# Mutating a nanobody against TLR5

The target is human Toll-like receptor 5 (TLR5), the innate immune sensor of bacterial flagellin. None of these nanobodies has been made or tested; structures and outcomes alike are computed.

Target sequence: YKYDAYLCFSSKDFTWVQNALLKHLDTQYSDQNRFNLCFEERDFVPGENRIANIQDAIWNSRKIVCLVSRHFLRDGWCLEAFSYAQGRCLSDLNSALIMVVVGSLSQYQLMKHQSIRGFVQKQQYLRWPEDLQDVGWFLHKLSQQI

Starting nanobody: EVQLVESGGGLVQPGGSLRLSCAASGFTFSDYAMGWFRQAPGQEREFVALISWSGGSTDYSDSAKGRFTISRDNAKNTVYLQMNSLKPEDTGVYFCAAVEYRYDSSGTYDYWGQGTQVTVSS

Predicted starting complex, target first:
Amino acid sequence: YKYDAYLCFSSKDFTWVQNALLKHLDTQYSDQNRFNLCFEERDFVPGENRIANIQDAIWNSRKIVCLVSRHFLRDGWCLEAFSYAQGRCLSDLNSALIMVVVGSLSQYQLMKHQSIRGFVQKQQYLRWPEDLQDVGWFLHKLSQQI
Amino acid sequence: EVQLVESGGGLVQPGGSLRLSCAASGFTFSDYAMGWFRQAPGQEREFVALISWSGGSTDYSDSAKGRFTISRDNAKNTVYLQMNSLKPEDTGVYFCAAVEYRYDSSGTYDYWGQGTQVTVSS
């Protein structure tokens, strides 16, 4: 795989993703970091079809990390990417798709969205911690899954 | 239109108390973490306190711990800062801030109020 993980997130979440995840995980942000990450704002080919870039990122990455916030759920491209990544995982014995819930989304609110419903019903997701004291533990847990 | 409106500032003697309020509108208040910051003249804005969207988690600066209490009332769309044992060093403009989710206490916030003056004078 070209990448350890593709980070799928709404562009409205980019500042949060950069500070919460990329600075701590991505090797291009620091050579002390562990993972070669892919994300749209840096790694997509300008001028190419967005769906083609998303499909290429999914197939060239060992893992797909979907950062499910309210912005993600309101973005048709993010939901399309989630559904496409699930299709890739159907041919795999181990799930390549990691779902991370960000923000004040309850399980009831998540269940309203058909694209993610299977993961939500099985509670197959990580939750970004409400308590900042748990952020270090979360980053370690996410790193274990990637 | 998002608005954060601080109130409750004023002049107080050292050792006194004040309760700041921040009334929020233009967004779903219960989806946002809320913070208080302060700025003395000629100084950078500094973090004071943070409360999570549910109110279940709080964080404080070292200077605020044990003296200040952040709280929120999601039914009234309001966040509070109870300030006790006030010191002259607490003097400054206090700002309310909002963000959907946090990665640290002093990071970027989406919305800011205009501030309320707190003066602790001996």

Numbering is sequential along each chain, not by an antibody scheme.

The nanobody starts with all three binding loops engaged. In CDR1, D31 forms a salt bridge with target R70. In CDR2, S52, W53 and S54 gather around target E130. In CDR3, Y101 rests against target W16, and Y103 against target N19 and A20.

Each candidate is built on and compared with the template, the best design so far.

## R102I and D104P

In CDR3, R102 hydrogen-bonds through its backbone to target W128 and leans on target L132, which binder D104 grazes. Claim: this candidate binds better. Agree or disagree?

Result: Disagree; predicted binding is about equal, so the template stays.

I102 keeps the backbone bond and spreads along target P129 to L132, while P104 settles against L132. More contact need not mean better binding.

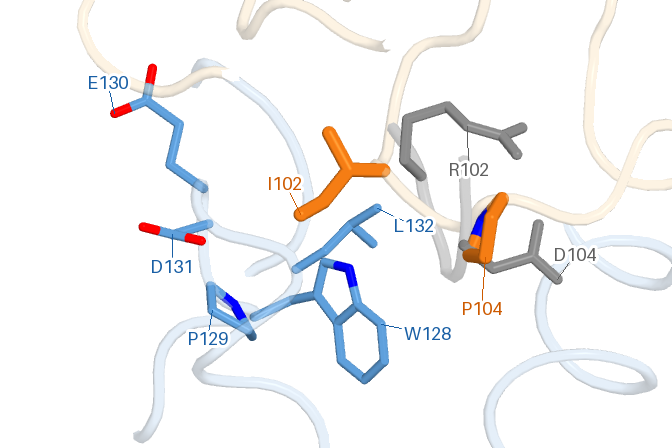
R102I and D104P beside target W128 to L132, with old side chains gray, new ones orange and target residues blue. Here and below, any dashes link polar atoms that lie close in one sampled model; the text counts only contacts that most of the models share.

## A98R and R102I

R102, beside target L132, again becomes isoleucine, now with a mutation at CDR3's A98, which has no stable target contact. Is this an improvement?

Result: No, it is a predicted step backward.

I102 preserves the old contacts, and R98 finds no lasting partner. A bulky charge at the base of CDR3 may disturb the loop.

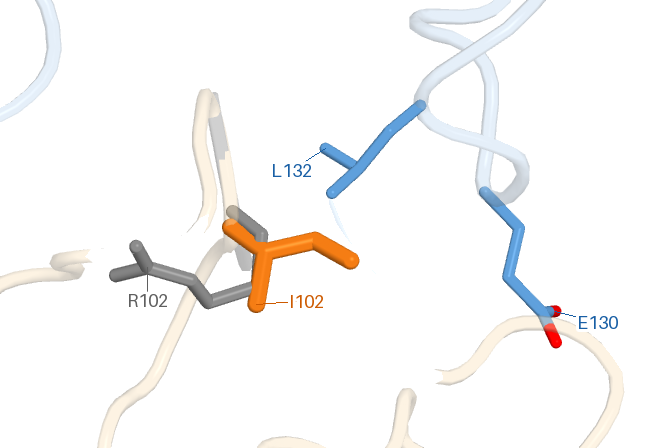
R102I near target E130 and L132.

## D59K and R102I

Here R102I accompanies a charge reversal at CDR2's D59, which skims target L132. Is the candidate predicted to bind more strongly?

Result: Yes, it appears stronger and becomes the template.

The contacts hardly change and do not explain the gain. Isoleucine may suit the hydrophobic target L132, or lysine the acidic loop around it.

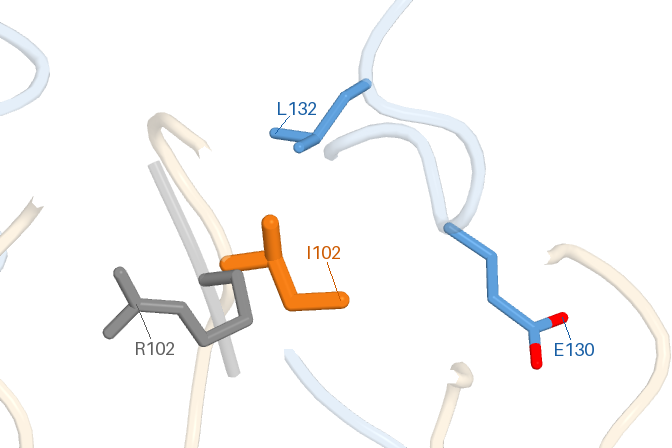
R102I alongside target E130 and L132.

## K59D and S106T

K59, just brushing target L132, reverts to aspartate. CDR3's S106, with no regular target partner, becomes threonine. Is this the better binder?

Result: No, the two are predicted to be on par, and the template stands.

D59 rests against target L132, while T106 stays unengaged. Lysine seems dispensable, hinting that I102 matters more in the preceding gain.

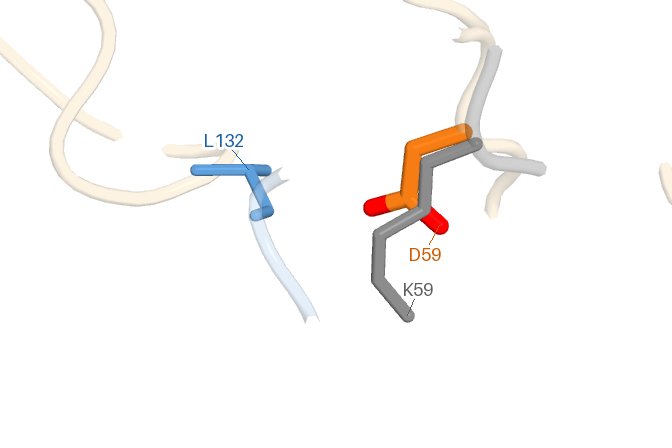
K59D beside target L132.

## K59D and E100Q

The same reversion near target L132 joins a mutation at CDR3's E100, which hydrogen-bonds to target H71. Claim: this pair improves binding. Agree or disagree?

Result: Disagree; it is predicted to bind worse.

Q100 loses that bond and only grazes target W16 and H71. Since K59D is tolerated in the previous candidate, suspicion falls on removing a negative charge near target R70.

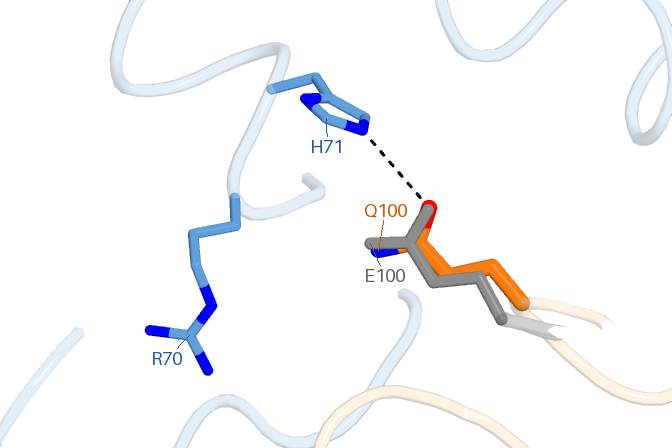
E100Q near target R70 and H71.

## A33R, K59D and V99I

Neither CDR1's A33 nor CDR3's V99 consistently touches TLR5, and K59 only skims target L132. Is mutating all three an improvement?

Result: No, it is a large predicted step backward.

The nanobody cannot be placed reliably, leaving no contacts to interpret. Arginine at 33 or extra bulk at 99 might disrupt the loops.

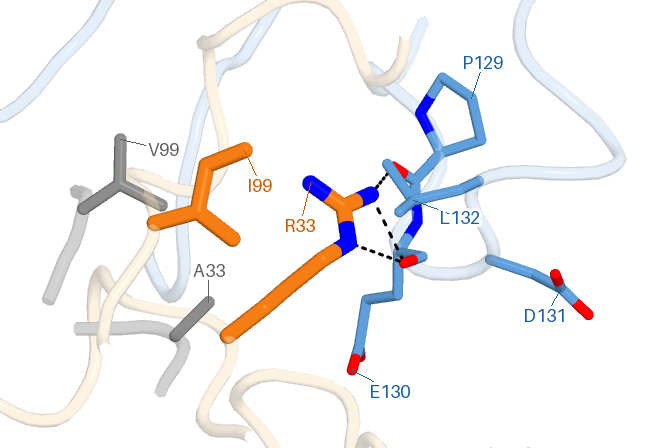
A33R and V99I with target P129 to L132.

## S57R and K59D

CDR2's S57 lies against target D131, with K59 at the fringe of target L132. Are arginine and aspartate here predicted to strengthen binding?

Result: No, binding appears weaker.

R57 forms a salt bridge with target D131 and touches E130, while D59 remains marginal. The bridge may not repay the cost of ordering and desolvating a long, charged side chain.

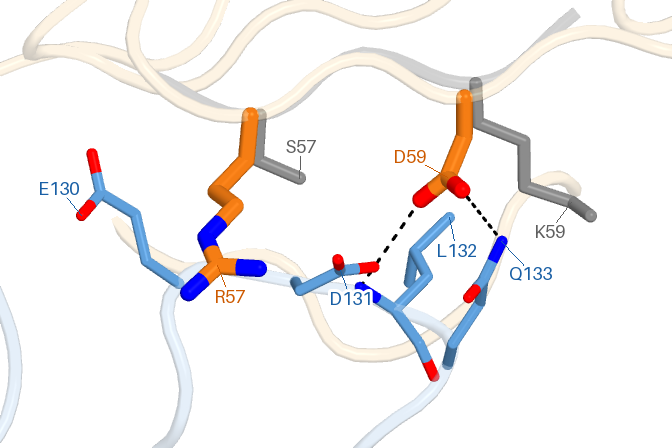
S57R and K59D beside target E130 to Q133.

## A33Y and T108E

A33, with no steady hold on TLR5, becomes tyrosine. CDR3's T108, which brushes target T15, becomes glutamate. Does this make a better binder?

Result: Yes, it is predicted to be better, and both mutations carry forward.

Y33 lies against target E130 and hydrogen-bonds to its backbone, while E108 stays peripheral. Tyrosine is the likelier contributor, though it is not tested alone. Binder E100 loses its bond to target H71, so that bond seems dispensable.

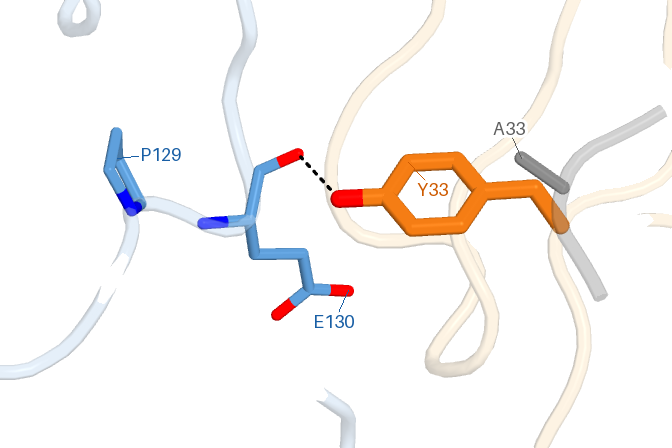
A33Y beside target P129 and E130.

## D31N and S57Y

D31 pairs with target R70 and hydrogen-bonds to target S104, while S57 now hydrogen-bonds to target D131. Claim: replacing both improves binding. Agree or disagree?

Result: Disagree; the prediction is about equal, and neither mutation is kept.

N31 loses the salt bridge but retains its hydrogen bond. Y57 trades its hydrogen bond for contact along target D131 to Q133. Gains and losses may cancel.

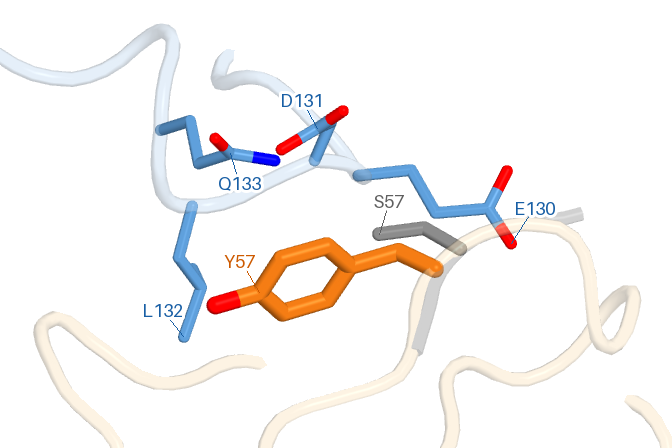
S57Y alongside target E130 to Q133.

## K59F, S105A, S106E and G107Q

In this template, S105 grazes target L132, while K59, S106 and G107 lack persistent target contacts. Is the candidate predicted to bind more strongly?

Result: Yes, it appears slightly stronger and becomes the template.

F59 meets target Q133, while the three CDR3 replacements stay peripheral. Binder I102 gains a backbone bond to target W16, and binder Y101 lets go of target D13. CDR3 may shift subtly, but no single mutation can take the credit.

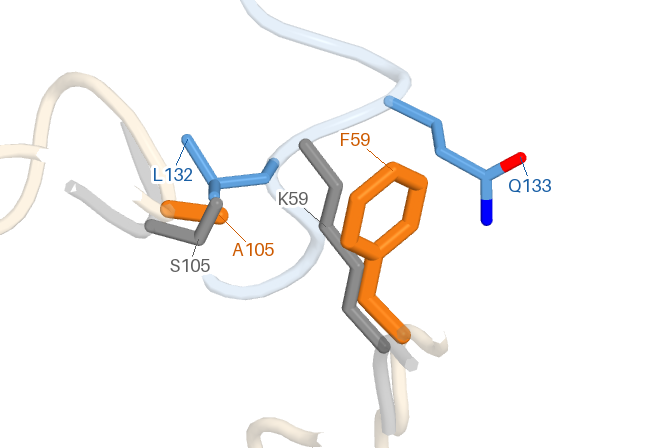
K59F and S105A near target L132 and Q133.

## S57R and F59L

S57 hydrogen-bonds to target D131, and F59 rests on target Q133. Is this CDR2 pair an improvement?

Result: No, predicted binding is on par, so the template stays.

L59 keeps the contact with target Q133, suggesting that a ring is unnecessary. R57 touches target E130 and D131 without a salt bridge, again bringing no evident benefit.

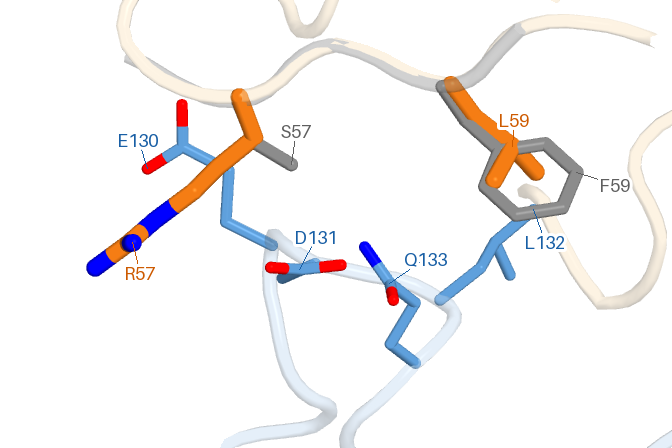
S57R and F59L beside target E130 to Q133.

## I102M

I102 touches target L132 and bonds through its backbone to target W16 and W128. Does methionine make the better binder?

Result: Yes, by a slight predicted margin, and it joins the template.

M102 keeps the same partners, and its neighbor Y103 gains contact with target W16. A flexible, unbranched side chain may let the loop settle more comfortably.

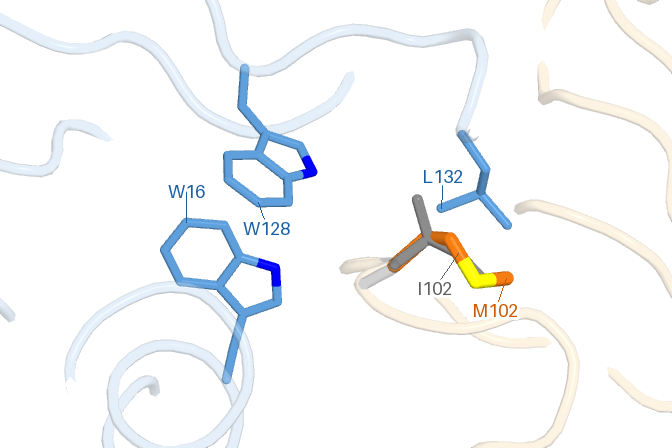
I102M among target W16, W128 and L132.

## F59L, M102I and E108T

M102, held against target W16, W128 and L132, reverts to isoleucine. F59 and E108, currently without stable target contacts, also change. Claim: this candidate binds better. Agree or disagree?

Result: Disagree; predicted binding is about equal, and the template holds.

I102 retains those contacts, L59 skims target L132, and T108 stays unengaged. This fits a small methionine advantage and a minor role for E108.

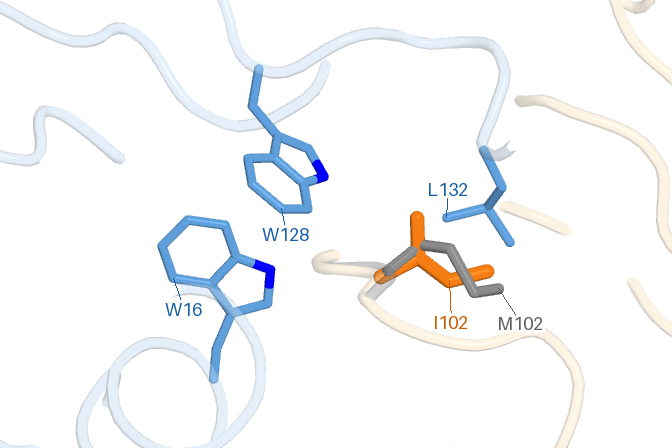
M102I among target W16, W128 and L132.

## T58L and Y103M

CDR2's T58 only grazes target Q133. Y103 nestles against target W16, N19 and A20, hydrogen-bonding to N19. Is replacing them an improvement?

Result: No, predicted binding is far worse.

L58 stays marginal. M103 touches target A20 and H24 but loses W16 and N19. Binder Y101 and M102 also lose their hydrogen bonds to target R70 and W16, respectively. Tyrosine probably anchors this stretch of CDR3, though T58L may share the blame.

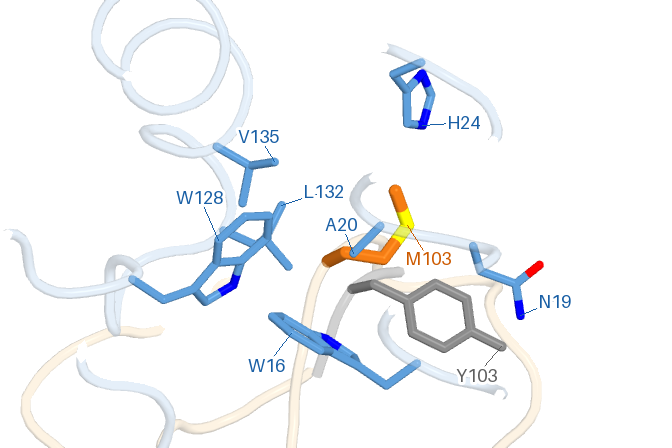
Y103M near target W16, N19, A20 and H24.

## The final design

The best design is the I102M candidate, carrying A33Y, K59F (originally D59), R102M, S105A, S106E, G107Q and T108E. It is predicted to bind far better than the start, with a confidently modelled interface.

Final sequence: EVQLVESGGGLVQPGGSLRLSCAASGFTFSDYYMGWFRQAPGQEREFVALISWSGGSTFYSDSAKGRFTISRDNAKNTVYLQMNSLKPEDTGVYFCAAVEYMYDAEQEYDYWGQGTQVTVSS

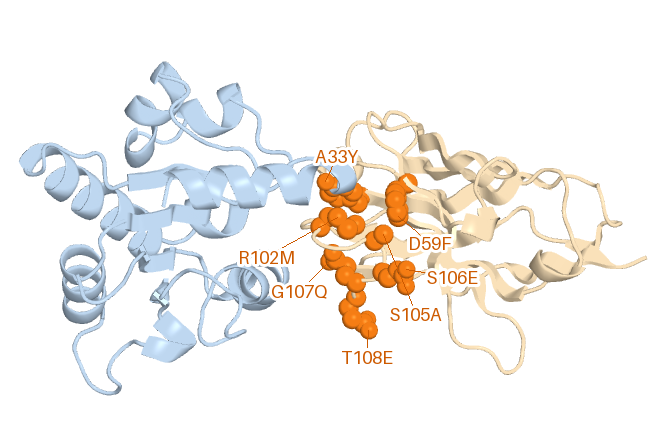
The final complex, with TLR5 pale blue, the nanobody pale orange and side chains that differ from the start as orange spheres.

## What TLR5 wants from a binder

The predictions favor an aromatic, hydrophobic CDR3 core. Y101, never varied here, sits among target W16, S69, H71, V102 and G103, while Y103 engages the target's N19 helix. Between them, methionine or isoleucine at 102 meets target L132, its backbone bonding to target W16 and W128.

Around target E130, the favored design places tyrosine at 33 alongside the original S52, W53 and S54. Acidic D31 and E100 face target R70, with the charge at 100 seemingly harder to spare. Serine suffices at binder position 57, and 59 tolerates varied side chains.

The predictions argue against arginine at binder positions 33 or 98, glutamine at 100 and methionine at 103, although each is tried only alongside other mutations. Arginine at 57 shows no predicted advantage, even when it forms a salt bridge.